User: A cysteine at the start of a Cys-Pro-Tyr-Cys motif marks this site on a glutaredoxin domain-containing protein from Selenomonas. How does a nanobody meet it?

Target sequence: MKKLTMIVMQGCPYCAAAKRAVKELKAEQAVYAPLVVEELEDGSAAAQAYGKDYYYVPSIFIEGEKCFEAQPGQSDAVIKQAVARAFDRALRD

Starting nanobody: QVQLVESGGGLVQAGGSLRLSCAASGFIFEFNNIYWYRQAPGKEREWVAAIFILLDYTEYADSVKGRFTISRDNAKNTVYLQMNSLKPEDTAVYYCYVRLRGAYWGQGTQVTVSA

Co-folded model of the target and the binder:
Amino acid sequence: MKKLTMIVMQGCPYCAAAKRAVKELKAEQAVYAPLVVEELEDGSAAAQAYGKDYYYVPSIFIEGEKCFEAQPGQSDAVIKQAVARAFDRALRD
Amino acid sequence: QVQLVESGGGLVQAGGSLRLSCAASGFIFEFNNIYWYRQAPGKEREWVAAIFILLDYTEYADSVKGRFTISRDNAKNTVYLQMNSLKPEDTAVYYCYVRLRGAYWGQGTQVTVSA
């Protein structure tokens, strides 16, 4: 399984929804429980490696490839579905 | 050309109020989100408040909740930070910030709160 990296910002409601979705999905499905989701704050040194690869947060990367970027107006349900797709991708070989 | 210009800083006594402005240009204001950060001497820059303009959603750092209010005027492409019940600990340079396909900071405005 591959590590997920999620770029976040404090005070972002989409980021809060994604963090809730990570917690919920891991509780709902045992296969997701061992997945590693590393959170990087926008503007941090570690996030600079992703610098121009995202516009909106949260953005989710697996091995440097963006698999989700939130868009203005997306609902909690849409974000949860996107996190689940990212989890399924991280489980694939 | 992306530009953020802060204004409204100054010297105020503890318990006082100030209103900061962040005039924005060079991007679609309504589809983006404006953050306020501050940096005190010898400290790291810290988040203060955010407004998600399309959502009409605001959020605050715990240290300023109930004292600071972020708002906007879409017609002027301007975000405001109303700072009430100011404390000496609020002394800092205040910056507005927008995340686009890069990080964009204003020049900063100094707020000094005397005891």

Advisor: With both chains numbered sequentially, without an antibody scheme, the nanobody's CDR2 covers the target's Cys12, Pro13 and Tyr14, while CDR3 reaches the target's Asp42, Tyr54 and Tyr55. All structures and binding outcomes here come from computation, not measurement. Each variant is built on and compared with the reference, the best design so far.

User: What does Y57L in CDR2 do?

Advisor: It makes a far poorer predicted binder. The nanobody's Tyr57 lies against the target's Pro13, and with leucine no reliable complex emerges. Aromatic faces stack well on proline, which an aliphatic chain may not imitate.

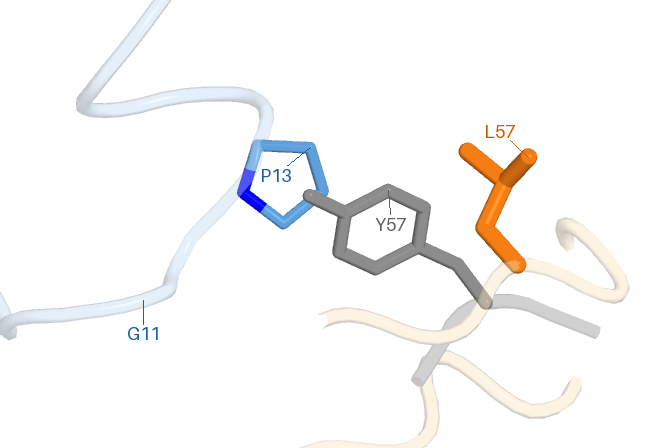
Y57L near target Gly11 and Pro13, with the old side chain gray, the new one orange and target residues blue. In every panel, a dashed line is a polar contact in that particular model; a bond that most other predictions lack is treated as absent in the text.

User: And L100V in CDR3?

Advisor: This too is a far poorer predicted binder. The nanobody's Leu100 rests on the target's Tyr55, whereas the valine variant cannot be placed with confidence. Branching next to the backbone may suit this loop badly.

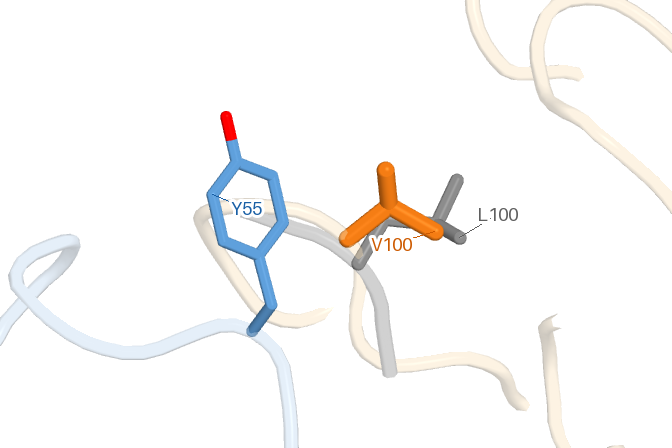
L100V beside target Tyr55.

User: How does Y57I fare?

Advisor: The result is a far poorer predicted binder, with no dependable pose. Isoleucine, like leucine, offers the target's Pro13 no flat ring, so hydrophobicity alone seems insufficient.

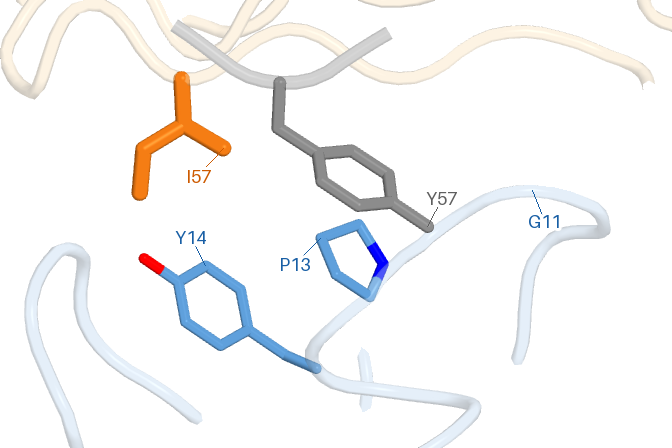
Y57I with target Gly11, Pro13 and Tyr14.

User: What about L100G?

Advisor: It is a better predicted binder and becomes the reference. Leucine's packing on the target's Tyr55 gives way to a faint touch on Tyr54 and Tyr55. Less contact does not explain a gain, though glycine may let the loop settle more easily.

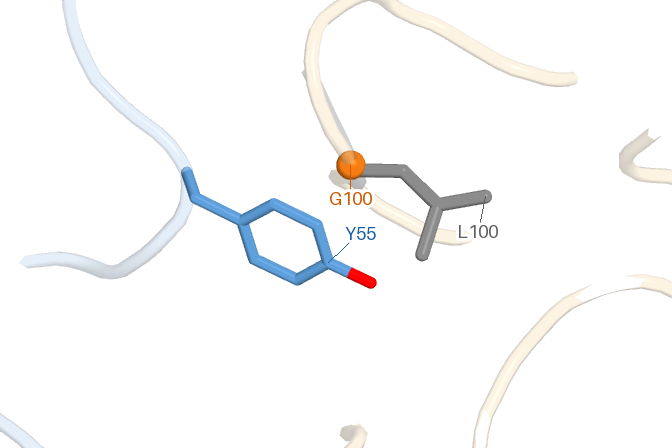
L100G beside target Tyr55.

User: What comes of L55I in CDR2?

Advisor: A better predicted binder results, so Ile55 is carried forward alongside Gly100. Both isomers lean on the target's Tyr14. The contacts reveal no cause, but isoleucine's shape may fit that ring better.

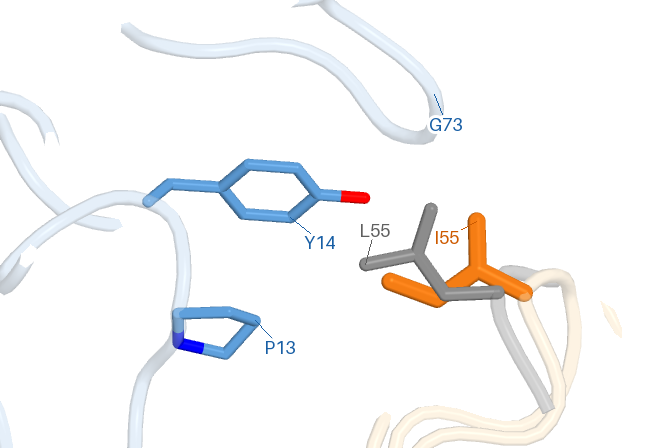
L55I with target Pro13, Tyr14 and Gly73.

User: And Y57G?

Advisor: That gives a far poorer predicted binder. Glycine leaves no side chain to cover the target's Pro13, and no trustworthy pose is found.

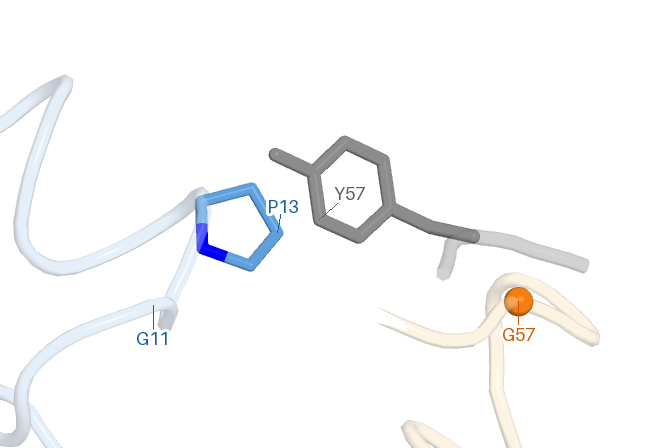
Y57G near target Gly11 and Pro13.

User: Suppose N32G and Y35L in CDR1 come together with E59Y in CDR2.

Advisor: The combination is a far poorer predicted binder, without a credible pose. In the reference, the nanobody's Asn32 hydrogen-bonds to and packs against the target's Tyr55. Its Tyr35 rests on the target's Met9 and Gln10, bonding to the latter's backbone, and its Glu59 lies against the target's Gly11. Lost hydrogen bonds or added bulk could be responsible, but no single substitution can be blamed.

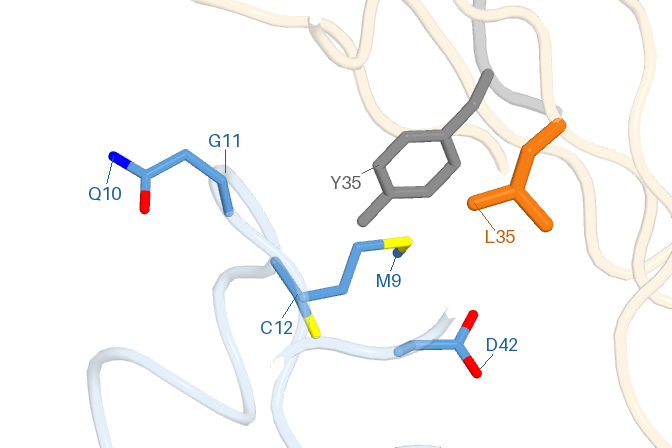
Y35L with target Met9, Gln10, Gly11, Cys12 and Asp42.

User: What about F52L in CDR2, with G100N and R101G in CDR3?

Advisor: Together they yield a far poorer predicted binder whose placement is uncertain. The reference's Phe52 spans the target's Cys12, Pro13 and Tyr14, its Gly100 grazes Tyr54 and Tyr55, and its Arg101 leans on Tyr55. Both ends of the interface change, so the causes are entangled.

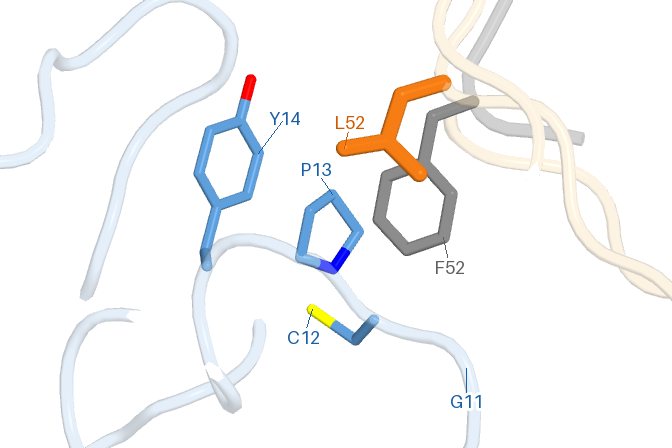
F52L with target Gly11, Cys12, Pro13 and Tyr14.

User: And G100N alone?

Advisor: Even alone, it is a far poorer predicted binder. Asparagine only brushes the target's Tyr55. The nanobody's Arg99 gains packing on that ring but loses its hydrogen bond to the target's Tyr54 backbone, while the nanobody's Asn32 lets go of Tyr55. The polar side chain appears to unsettle its neighbors.

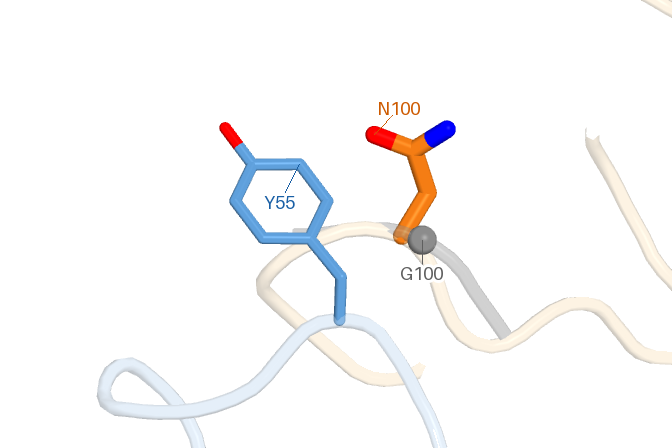
G100N beside target Tyr55.

User: How about F31Q in CDR1, with G100L and R101Y?

Advisor: This is a better predicted binder, and all three enter the reference. The nanobody's residue 31 keeps its backbone hydrogen bond to the target's Tyr56. Leu100 restores packing on the target's Tyr55, which Arg99 now contacts too. Tyr101 lies against both Tyr54 and Tyr55 of the target, where arginine reached only Tyr55. Aromatic packing plausibly helps, but this variant cannot divide the credit.

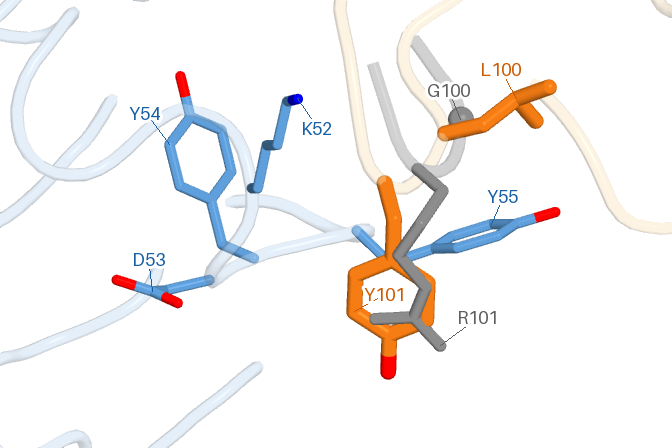
R101Y and G100L with target Lys52, Asp53, Tyr54 and Tyr55.

User: What does I55T do?

Advisor: It produces a poorer predicted binder. In the current reference, the nanobody's Ile55 only skims the target's Pro13, Tyr14 and Gly73, and threonine skims just the last two. A smaller, more polar group probably suits this largely nonpolar edge less well.

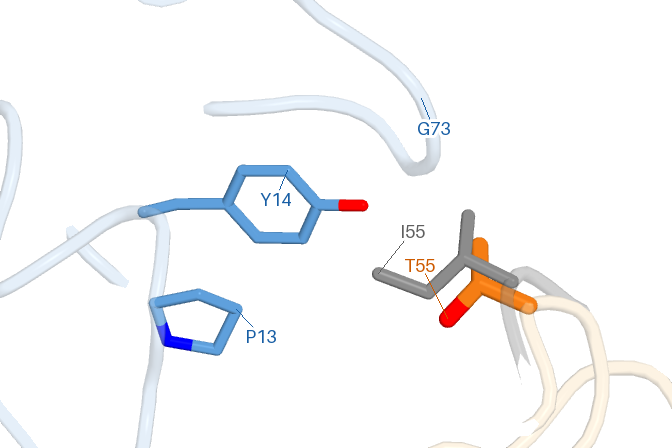
I55T with target Pro13, Tyr14 and Gly73.

User: And Y57H?

Advisor: Histidine makes a far poorer predicted binder. It still sits on the target's Pro13, but the nanobody's Tyr35 loses its hydrogen bond to the target's Gln10 backbone, and its Phe52 picks up contact with the target's Gly11. The smaller, polar ring seems to shift the surrounding fit.

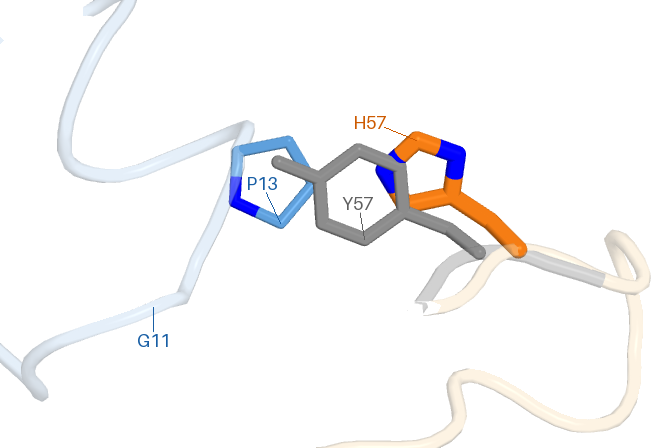
Y57H near target Gly11 and Pro13.

User: What happens with Y57F?

Advisor: It is a poorer predicted binder, though the drop is milder than with the other replacements here. Phenylalanine keeps the packing on the target's Pro13, suggesting that the six-membered ring does much of the work. The contacts do not show what tyrosine's hydroxyl adds.

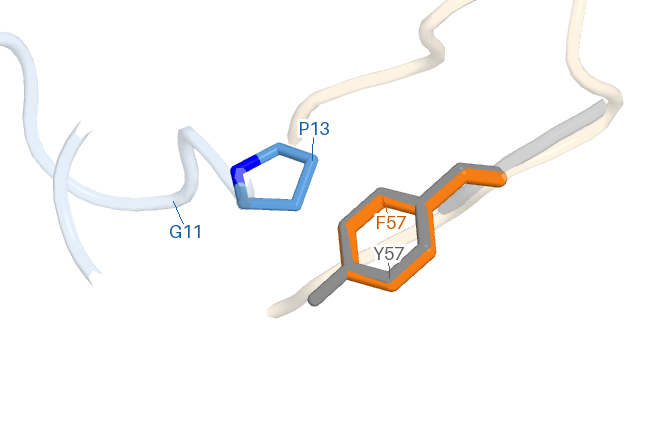
Y57F near target Gly11 and Pro13.

User: How does R99T in CDR3 turn out?

Advisor: The variant is a far poorer predicted binder and has no convincing pose. The nanobody's Arg99 forms a salt bridge with the target's Asp42, hydrogen-bonds to the Gly51 backbone and to both backbone and side chain of Tyr54, and packs against Tyr54 and Tyr55. Short, uncharged threonine presumably cannot sustain that network.

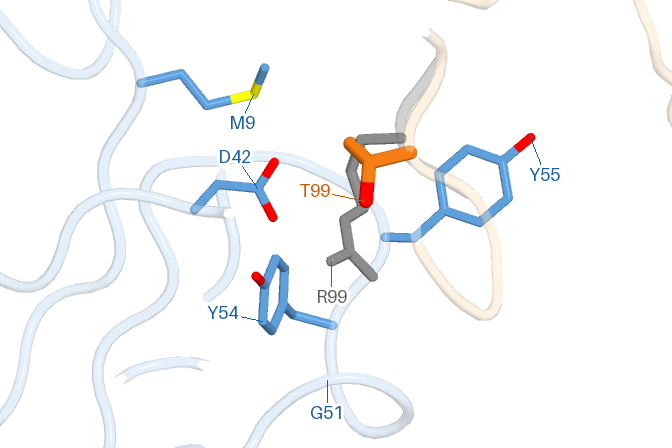
R99T laid onto the earlier design's pose, with target Met9, Asp42, Gly51, Tyr54 and Tyr55.

User: And Y57R?

Advisor: A far poorer predicted binder comes out. Arginine keeps contact with the target's Pro13, but the nanobody's Tyr35 again loses its bond to the target's Gln10 backbone, and its Phe52 trades the target's Tyr14 for Gly11. Touching the proline is apparently not enough when the neighboring contacts slip.

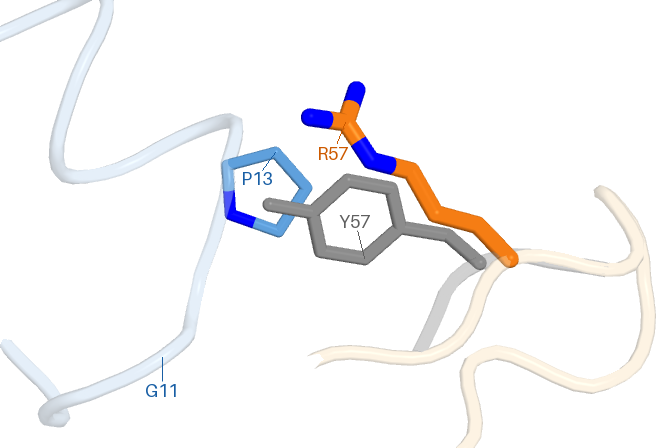
Y57R near target Gly11 and Pro13.

User: What about N33A in CDR1?

Advisor: Alanine gives a better predicted binder, which takes over as the reference. The nanobody's Asn33 hardly reaches the target's Tyr56, alanine makes no lasting target contact, and Arg99 stops packing on the target's Tyr55. These changes leave the gain unexplained, although shedding a poorly used polar group may help.

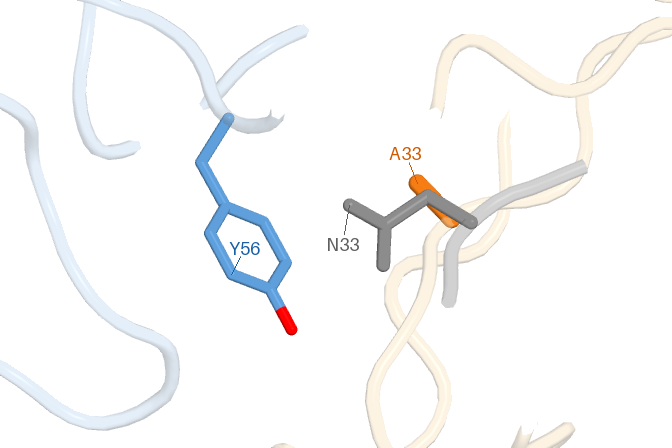
N33A beside target Tyr56.

User: What does Y101G do?

Advisor: It leaves a far poorer predicted binder. Tyrosine's packing on the target's Tyr54 and Tyr55 dwindles to slight contact with them and Gly51. CDR1 suffers too: Gln31 loses its backbone bond to the target's Tyr56, and Asn32 loses its hold on Tyr55. The ring may brace this whole side of the interface.

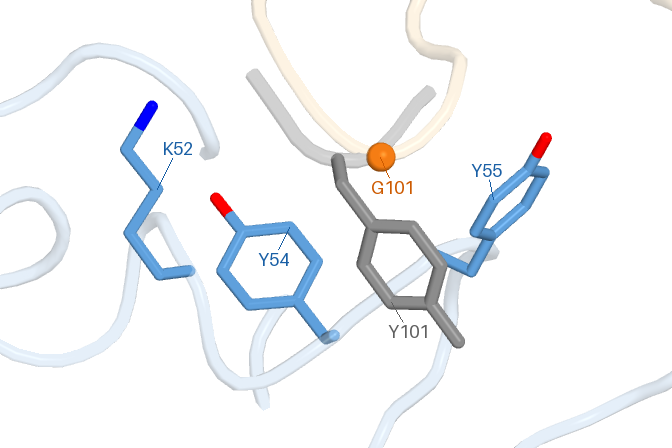
Y101G with target Lys52, Tyr54 and Tyr55.

User: And L100V on this reference?

Advisor: Here it is a poorer predicted binder. Valine still packs against the target's Tyr55, and the nanobody's Tyr101 gains contact with the target's Asp53, but Arg99 loses its bond to the target's Tyr54 backbone. Asparagine costs the same bond, suggesting that position 100 helps orient the arginine.

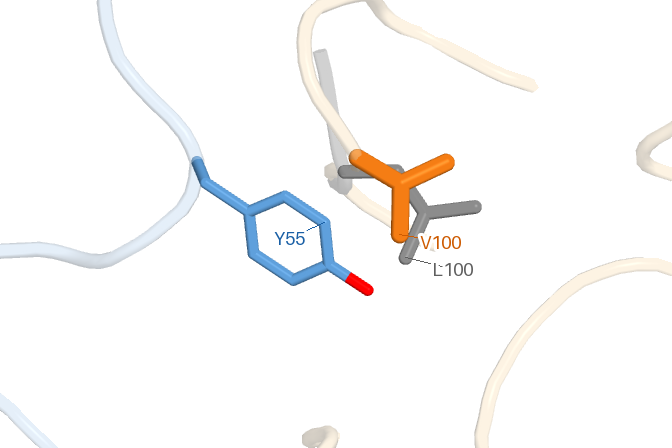
L100V beside target Tyr55.

User: What about Y101R?

Advisor: Restoring arginine makes a poorer predicted binder. It rests on the target's Lys52, a like-charged residue, and gives up the packing on Tyr54 and Tyr55. This isolates tyrosine's advantage at position 101 in the present background.

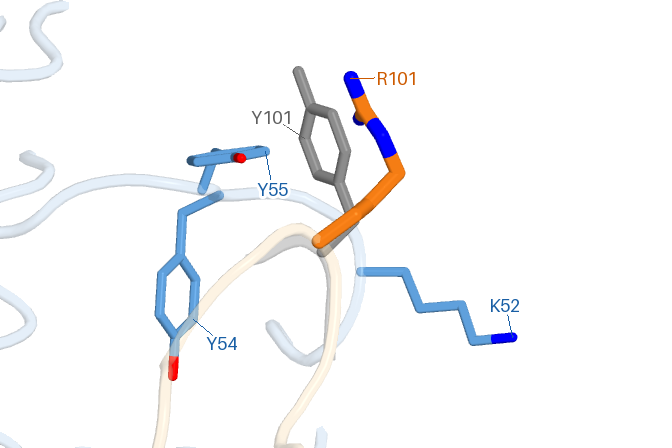
Y101R with target Lys52, Tyr54 and Tyr55.

User: Which design comes out best overall, and what does this target want?

Advisor: The reference carrying F31Q, N33A, L55I and R101Y, with leucine back at position 100, is a far better predicted binder than the start, and its interface is modelled with confidence.

Final nanobody: QVQLVESGGGLVQAGGSLRLSCAASGFIFEQNAIYWYRQAPGKEREWVAAIFILIDYTEYADSVKGRFTISRDNAKNTVYLQMNSLKPEDTAVYYCYVRLYGAYWGQGTQVTVSA

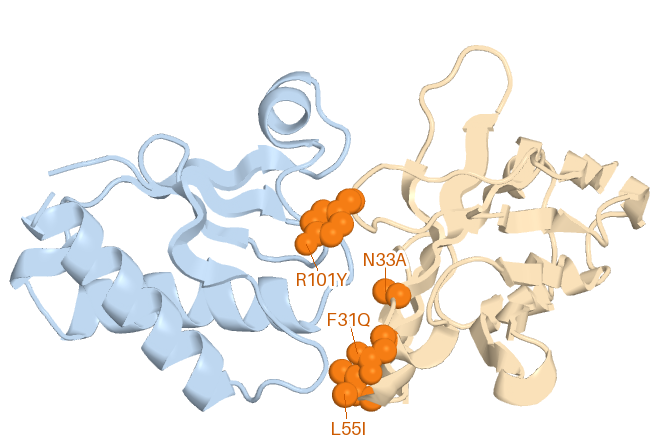
The final complex, with the target pale blue, the binder pale orange and side chains that differ from the start as orange spheres.

The predictions favor an aromatic ring on each side of the site: the nanobody's Tyr57 on the target's Pro13, and its Tyr101 against the target's Tyr54 and Tyr55. Between them, they favor the long, positive Arg99, which reaches the target's Asp42 and nearby backbone.

Isoleucine is preferred at nanobody position 55, and alanine over asparagine at 33. Position 100 accommodates leucine or glycine, with glycine ahead in the starting background. The nanobody's Asn32, Tyr35, Phe52 and Glu59 keep their contacts, as do Trp47, Leu54 and Tyr97, but their separate contributions are untested, as is that of Gln31.

The predictions argue against aliphatic, tiny or basic residues at nanobody position 57, where even phenylalanine falls short. They also disfavor threonine at 55 or 99, valine or asparagine at 100, and glycine or arginine at 101.